# A helical minibinder against ribosomal protein mL49

A histidine sits on a strand of the target, with hydrophobic side chains beside it and arginines around the edges of the site. The target is the large ribosomal subunit protein mL49 from Agaricomycetes, and the binder is a 77-residue miniprotein that meets it with two helices.

Target sequence: MRPRGLLKNARALTTSSVAASSSAPLQLAYDVPRNSNGSLPVYTDIRNGGTRHLTLIRNVEGNATRLADDIQQTLFPADSSEAARLKIRVHQNRHLILSGGRWKHSVVEWLSTKGF

Starting binder: PHHYSRAQRRAIRRIKRQMRRLLREVAVLEAEKEYYMAMADDPEARRRVAEIDAEIDRAYTRFFALMPQLDAVKAQQ

Predicted structure:
């Protein structure tokens, strides 16, 4: 069920800019390349002491801070408890470290809806 | 595939132990950072936050350097 509606597909139909990074114009600021297995590079639950749940987005290209800001603003509704708990650290403009909950499924879905 | 050799399992455990130690270090630093961030108007607290952030960055640099090593060990036959 790929046709998400014209908002996302209109970019693919009219500008072909999706070919560059598969997202809206802001996608030109960052890219999230799939790993060598063809999967989105989203990892969780490293089992380090059991006191924290981390979700990692590895090897972001372009402006990782913009990716982090976009996720912070749009992953969950602004008034949700999830949005209040979500914390994102950007490491060396390359990796995102998400904490405050178990975010892997939400992040993978979010990236998929952006065309990654 | 599903089975790692004895040597691979040893290497995986050692690398994961190092990564876990680094994340515990970060957790301690994050708690300390939170304490000083609660003192938002104190310039000394702000300086301490910046120092703690630099330590967290160094710990994550080491952590992310270990991830491709772990991947490589898992990919061995």
């Amino acid at each position: 069920m790929r046709p998400r509606g014209l908002l996302k597909n209109a970019r693919a139909l009219t500008t072909s800019s999706v070919a560059a990074s598969s997202s809206a114009p802001l996608q030109l600021a960052y890219d999230v390349p799939r790993n060598s297995n063809g999967s989105l590079p989203v990892y969780t639950d490293i089992r380090n002491g059991g006191t924290r749940h981390l979700t990692l987005i590895r090897n972001v290209e372009g402006n990782a801070t913009r990716l982090a800001d976009d996720i912070q603003q749009t992953l969950f509704p602004a008034d949700s408890s999830e949005a209040a708990r979500l914390k994102i650290r950007v490491h060396q403009n390359r990796h995102l470290i998400l904490s405050g909950g178990r975010w892997k499924h939400s992040v993978v879905e979010w990236l998929s809806t952006k065309g990654f | 595939p599903h089975h790692y050799s004895r040597a691979q399992r040893r290497a995986i455990r050692r690398i994961k132990r190092q990564m876990r130690r680094l994340l515990r270090e970060v957790a301690v630093l994050e708690a300390e950072k939170e304490y000083y961030m609660a003192m938002a108007d104190d310039p000394e607290a702000r300086r301490r936050v910046a120092e703690i952030d630099a330590e967290i960055d160094r710990a994550y640099t080491r952590f992310f350097a270990l991830m491709p090593q772990l991947d490589a060990v898992k990919a061995q036959q």

All structures and binding effects here come from computation, not experiment. Each candidate is built on the baseline, the best design so far, and compared with it. Mutations always refer to the binder.

## Helix 1 and the R47–R52 loop

The first candidate, A27D+R46Q+E55Q, is predicted to be neutral. On helix 1, A27 only grazes target R52, and D27 rests against it without forming a salt bridge. Binder positions 46 and 55 make no lasting target contact before or after. The starting design remains the baseline.

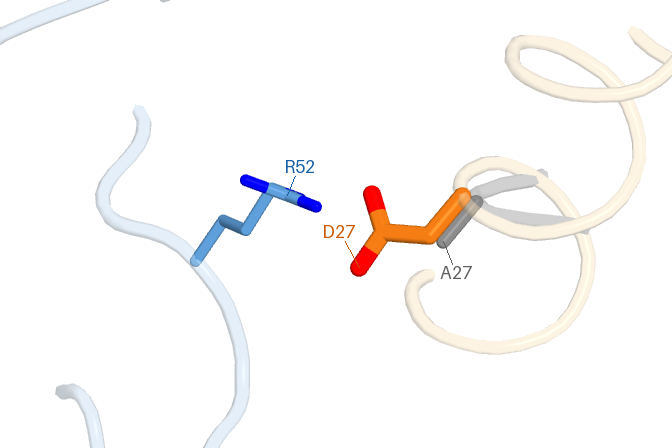
A27D beside target R52, with the old side chain in gray, the new one in orange and target residues in blue. Here and below, any dashes link polar atoms that lie close in one sampled model; the description keeps to bonds found in a majority of the models.

R20M+A27E also leaves the ranking about where it was. Binder R20 brushes target N48 and G49, whereas M20 settles against N48. E27 lies along target R52, again without pairing charges. The closer contact brings no net gain, and neither mutation is kept.

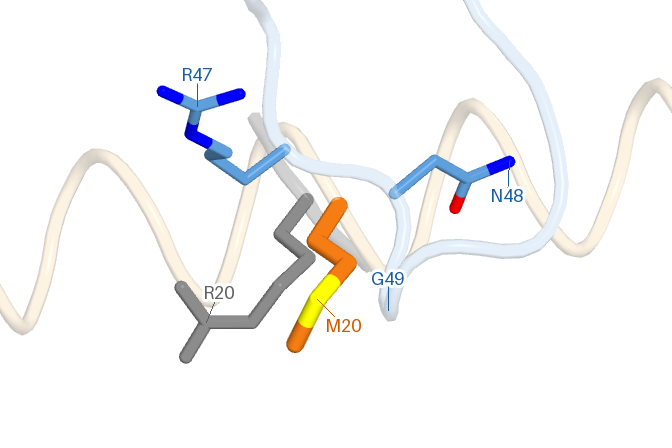
R20M with target R47, N48 and G49.

R24D+M37L comes out ahead in the prediction. Binder R24 has no stable partner, but D24 forms a salt bridge with target R47. Nearby, binder L23 gains contact with target D45 and a backbone hydrogen bond to R47, and binder E30 pairs with target R52, although M67 leaves target L56. Position 37 stays out of contact, so the charge reversal is the likelier cause, though it is not tested alone. Both mutations enter the baseline.

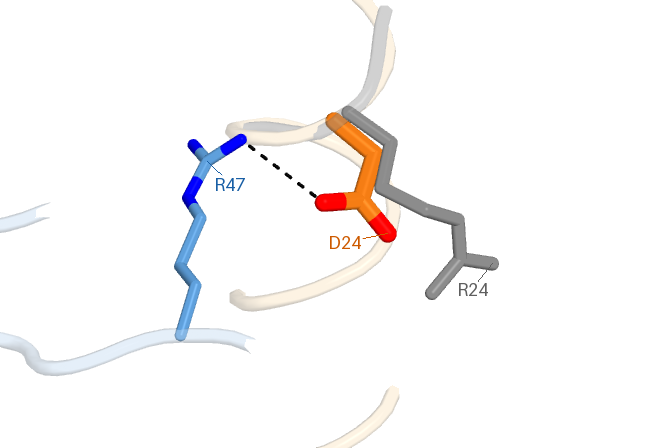
R24D and target R47.

## The strand face around H91 and its borders

Y60P+F64N is computed to be strongly unfavorable. In the baseline, binder Y60 covers target R89, H91 and I97, while F64 covers H91, H95 and I97. The candidate cannot be placed reliably, so its contacts are unknown. Losing both rings probably strips the hydrophobic center, and proline may also distort helix 2.

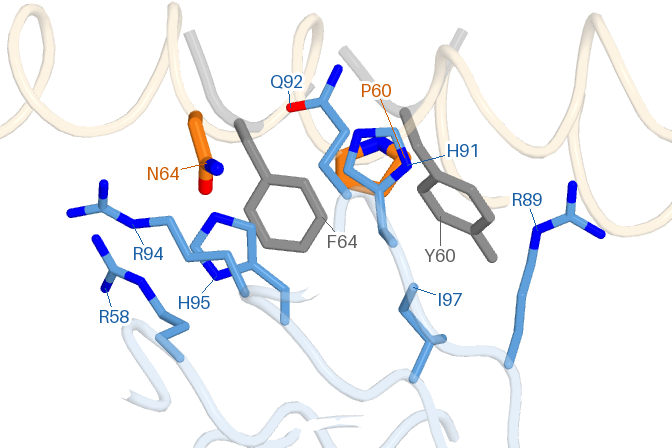
Y60P+F64N laid onto the baseline pose, with target residues including R89, H91, H95 and I97.

Predicted affinity falls with L23S+E34M. Binder L23 lies against target D45, R47 and L54, whereas the small serine offers only a hydrogen bond to D45. M34 gives up the salt bridge from E34 to target K87. Either loss could account for the drop.

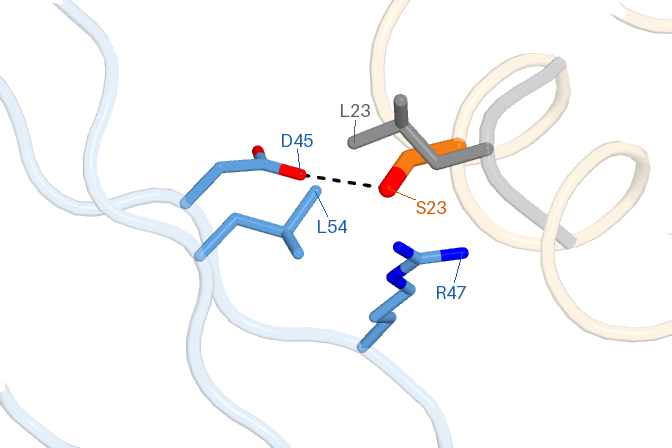
L23S among target D45, R47 and L54.

E30R+Y60F ranks far lower. Binder R30 loses the salt bridge to target R52 and merely skims L54 and S99, and the backbone hydrogen bond from binder L23 to target R47 disappears. F60 keeps the tyrosine's partners. This suggests that positive charge is poorly suited to the basic surface, though the missing hydroxyl may matter too.

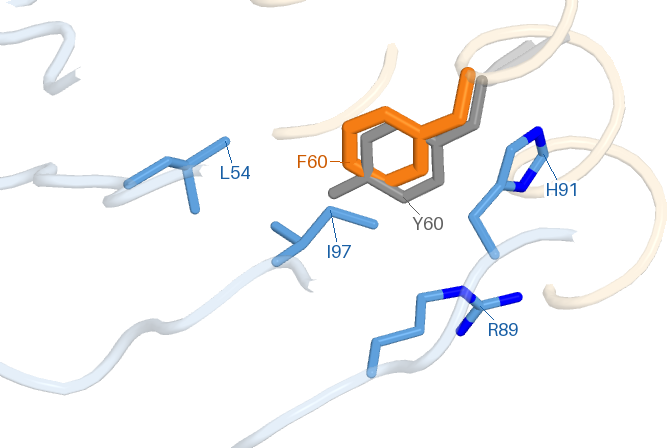
Y60F with target L54, R89, H91 and I97.

R20A+Y60W+P68D is predicted to be beneficial. Binder W60 sets a larger ring against the same target R89, H91 and I97. D68 adds a salt bridge to target R58 and replaces a proline within helix 2. A20 gives up the arginine's bonds to target D45 and the I46 backbone, but also removes a positive charge near R47.

The surrounding contacts shift as well. Binder L23 and F63 reach target I46 and M67 returns to L56, while L23 leaves D45 and the backbone hydrogen bonds to target R47 and R89 are lost. No single mutation can take the credit, and all three are carried forward.

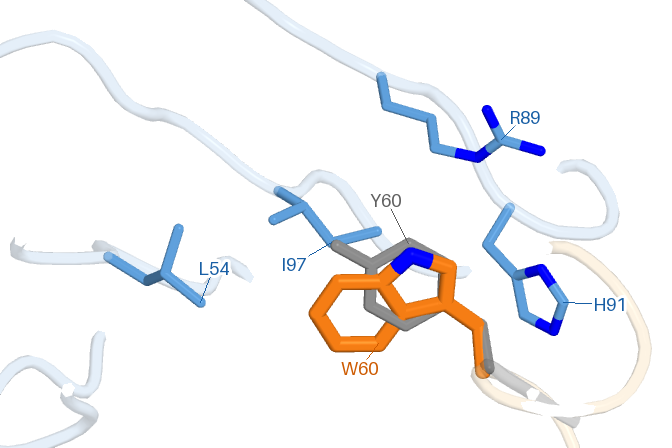
Y60W against target L54, R89, H91 and I97.

With D53E+T61N, predicted affinity holds about steady. Binder E53 preserves the salt bridge to target R89, and N61 still hydrogen-bonds to target H91 and Q92. The backbone bond to H91 and the contact of binder F64 with target L56 go at little apparent cost. These polar replacements seem tolerated, but the baseline is unchanged.

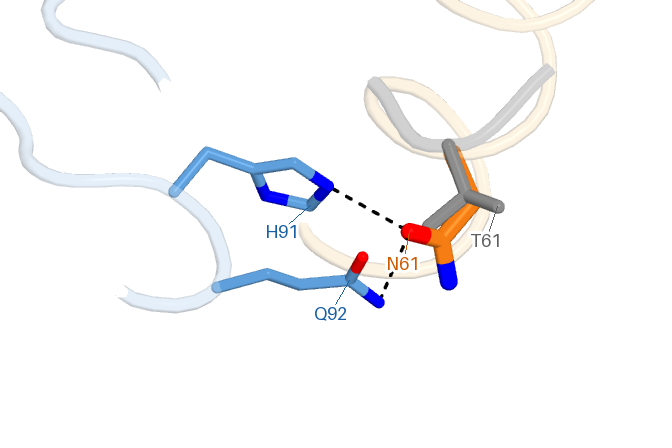
T61N beside target H91 and Q92.

L23F+I56F comes out far behind in the prediction. Binder L23 touches target I46, N48 and L54, while F23 touches D45, R47 and L54. At binder position 56, phenylalanine leans on target R89 just as isoleucine does. The rings may fit poorly, but the contacts do not explain so large a drop.

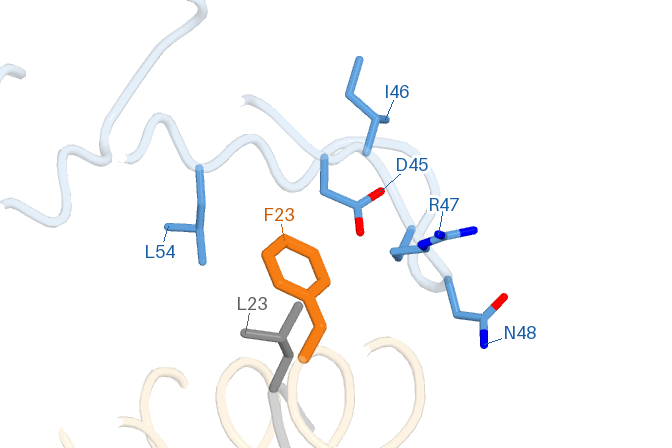
L23F with target D45, I46, R47, N48 and L54.

D57N+F63W is predicted to be strongly deleterious. Binder N57 reduces a salt bridge with target R89 to a hydrogen bond, and W63 keeps target L56 but loses I46. Binder W60 also leaves R89, and F64 and M67 come off L56. The bulkier ring may displace its neighbors, compounding the loss of charge.

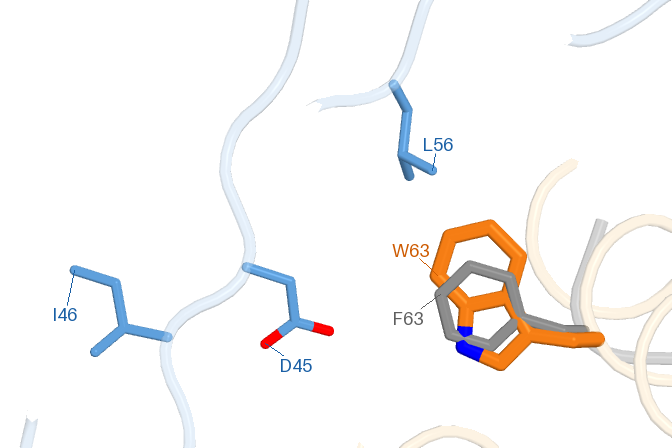
F63W near target D45, I46 and L56.

Predicted affinity falls sharply for W60L+T61M. Where binder W60 spans target R89, H91 and I97, leucine reaches only H91. M61 cannot replace the threonine's hydrogen bonds to target H91 and Q92, and binder F64 loses target L56. A restored backbone hydrogen bond from binder D53 to target R89 apparently does not compensate.

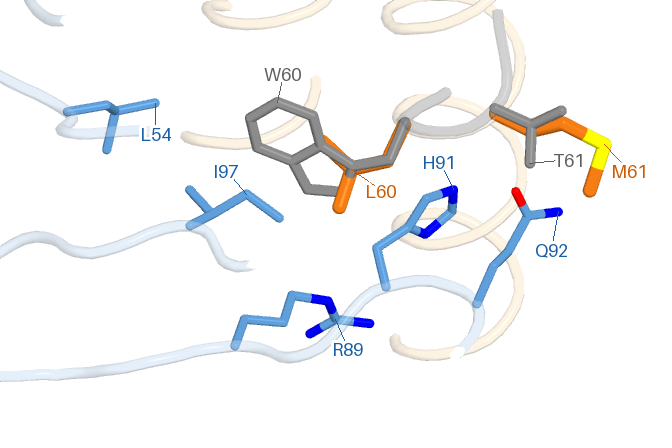
W60L+T61M with target L54, R89, H91, Q92 and I97.

F64V+D68E ranks much lower than the baseline. Binder F64 normally nestles among target L56, H91, H95 and I97, and D68 pairs with target R58, but this candidate yields no trustworthy bound arrangement. Since glutamate retains the charge, the likelier cause is valine, which is smaller than phenylalanine and less suited to a helix.

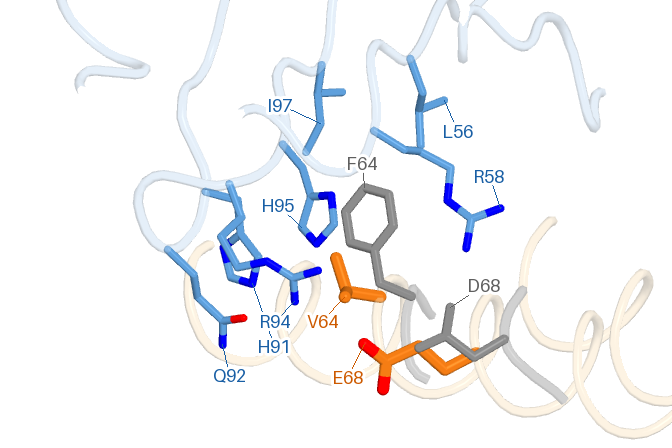
F64V+D68E with target residues including L56, R58, H91, H95 and I97.

## The arginine rim and the adjoining hydrophobic patch

A27E+V49A ranks higher and becomes the baseline. Binder A27 hardly reaches target N48, whereas E27 forms a salt bridge with R47 and rests on R52. Target R47 also regains its salt bridge with binder D24 and its backbone hydrogen bond with L23, while L23 and F63 leave target I46. Binder position 49 has no steady contact either way.

A27E was also part of a neutral candidate, where it made no salt bridge. Its value may therefore depend on the intervening mutations, although a contribution from V49A cannot be excluded.

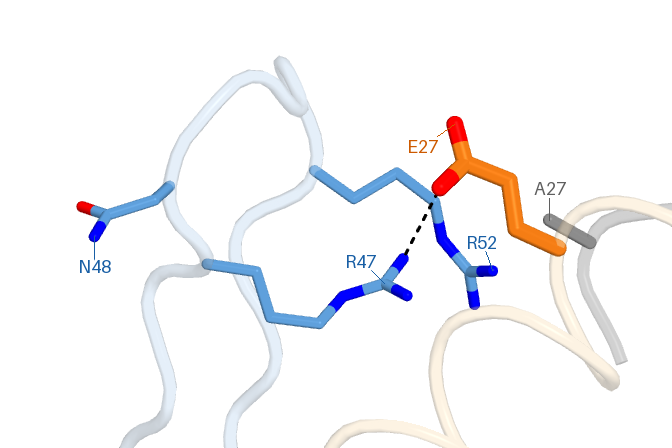
A27E with target R47, N48 and R52.

E30W+F63A+F64Y is computed to be highly unfavorable. In the baseline, these binder positions supply the salt bridge to target R52, contact with L56, and the ring beside H91, H95 and I97. The candidate's placement is too uncertain to interpret. The lost charge, the lost bulk at 63 and a hydroxyl added to a hydrophobic contact are all plausible causes.

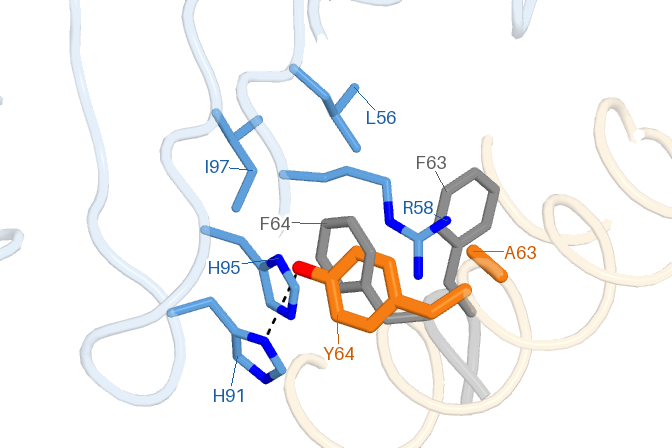
F63A+F64Y with target L56, R58, H91, H95 and I97.

D57N+W60F+F64L comes out behind in the prediction. Binder N57 again keeps only a hydrogen bond to target R89, while F60 retains H91 and I97 and adds R89. L64 touches target R58 and H95 but leaves L56, H91 and I97, and binder D71 loses its salt bridge to R58. Weaker charge pairing and poorer coverage of the patch may both contribute.

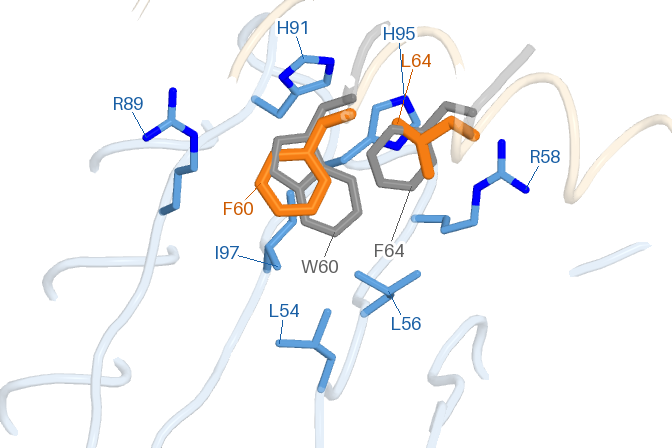
W60F+F64L with target residues including L56, R58, R89, H91, H95 and I97.

L23F+D57K is predicted to be deleterious. Binder F23 contacts target R47, R52 and L54 but lacks the leucine's contact with D45 and backbone hydrogen bond to R47. K57 replaces the salt bridge to target R89 with a like charge that only skirts R89 and H91. Binder E30 picks up R89, perhaps softening the loss.

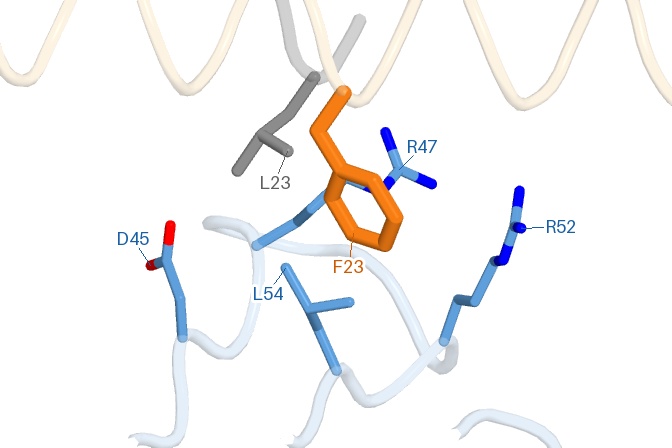
L23F beside target D45, R47, R52 and L54.

With E30V+F64L, predicted affinity falls steeply. Binder V30 loses the pairing with target R52, and L64 holds target H91 and H95 but not L56 or I97. Target R47 also loses its polar bonds to binder L23, D24 and E27, suggesting that both helices sit less securely.

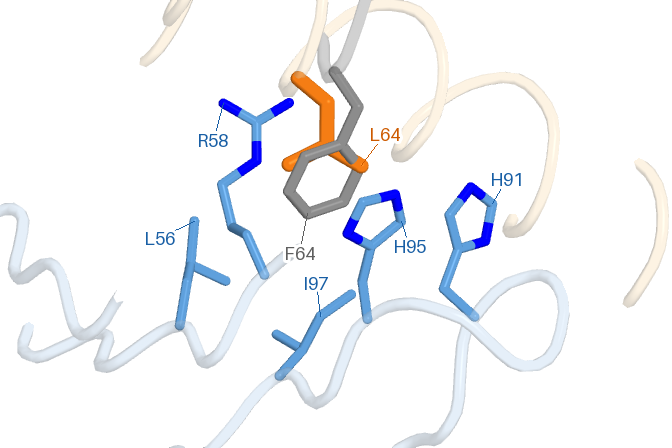
F64L with target L56, R58, H91, H95 and I97.

## The whole interface

The best design carries R20A+R24D+A27E+M37L+V49A+Y60W+P68D. It ranks far higher than the starting binder, and its interface is predicted with confidence.

Final binder: PHHYSRAQRRAIRRIKRQMARLLDEVEVLEAEKEYYLAMADDPEARRRAAEIDAEIDRAWTRFFALMDQLDAVKAQQ

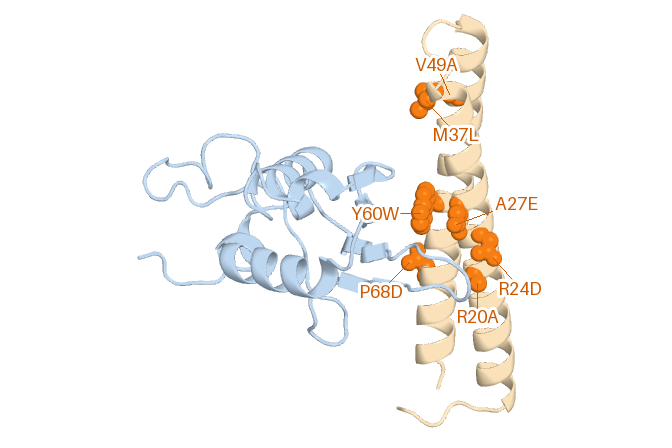
The final complex, with the target in pale blue, the binder in pale orange and side chains that differ from the start as orange spheres.

The predictions favor an aromatic center on helix 2. Binder W60 and F64 cover target H91 and I97, F64 extends to L56 and H95, and F63 adds contact with L56. Beside them, position 61 suits a small polar side chain, threonine or asparagine, that hydrogen-bonds to target H91 and Q92. On helix 1, leucine is the favored residue at 23 among those tried.

Around this center, they favor acidic side chains facing the target's arginines: binder D24 and E27 for R47, E30 for R52, D53 (or glutamate) and D57 for R89, and D68 and D71 for R58.

They disfavor candidates that remove or reverse the charge at binder positions 30 or 57, lose the ring at 60, or replace L23, F63 or F64, whether with something smaller or larger. Because these mutations come in combinations, the overall pattern of fitted aromatic rings within an acidic border is better supported than any single substitution.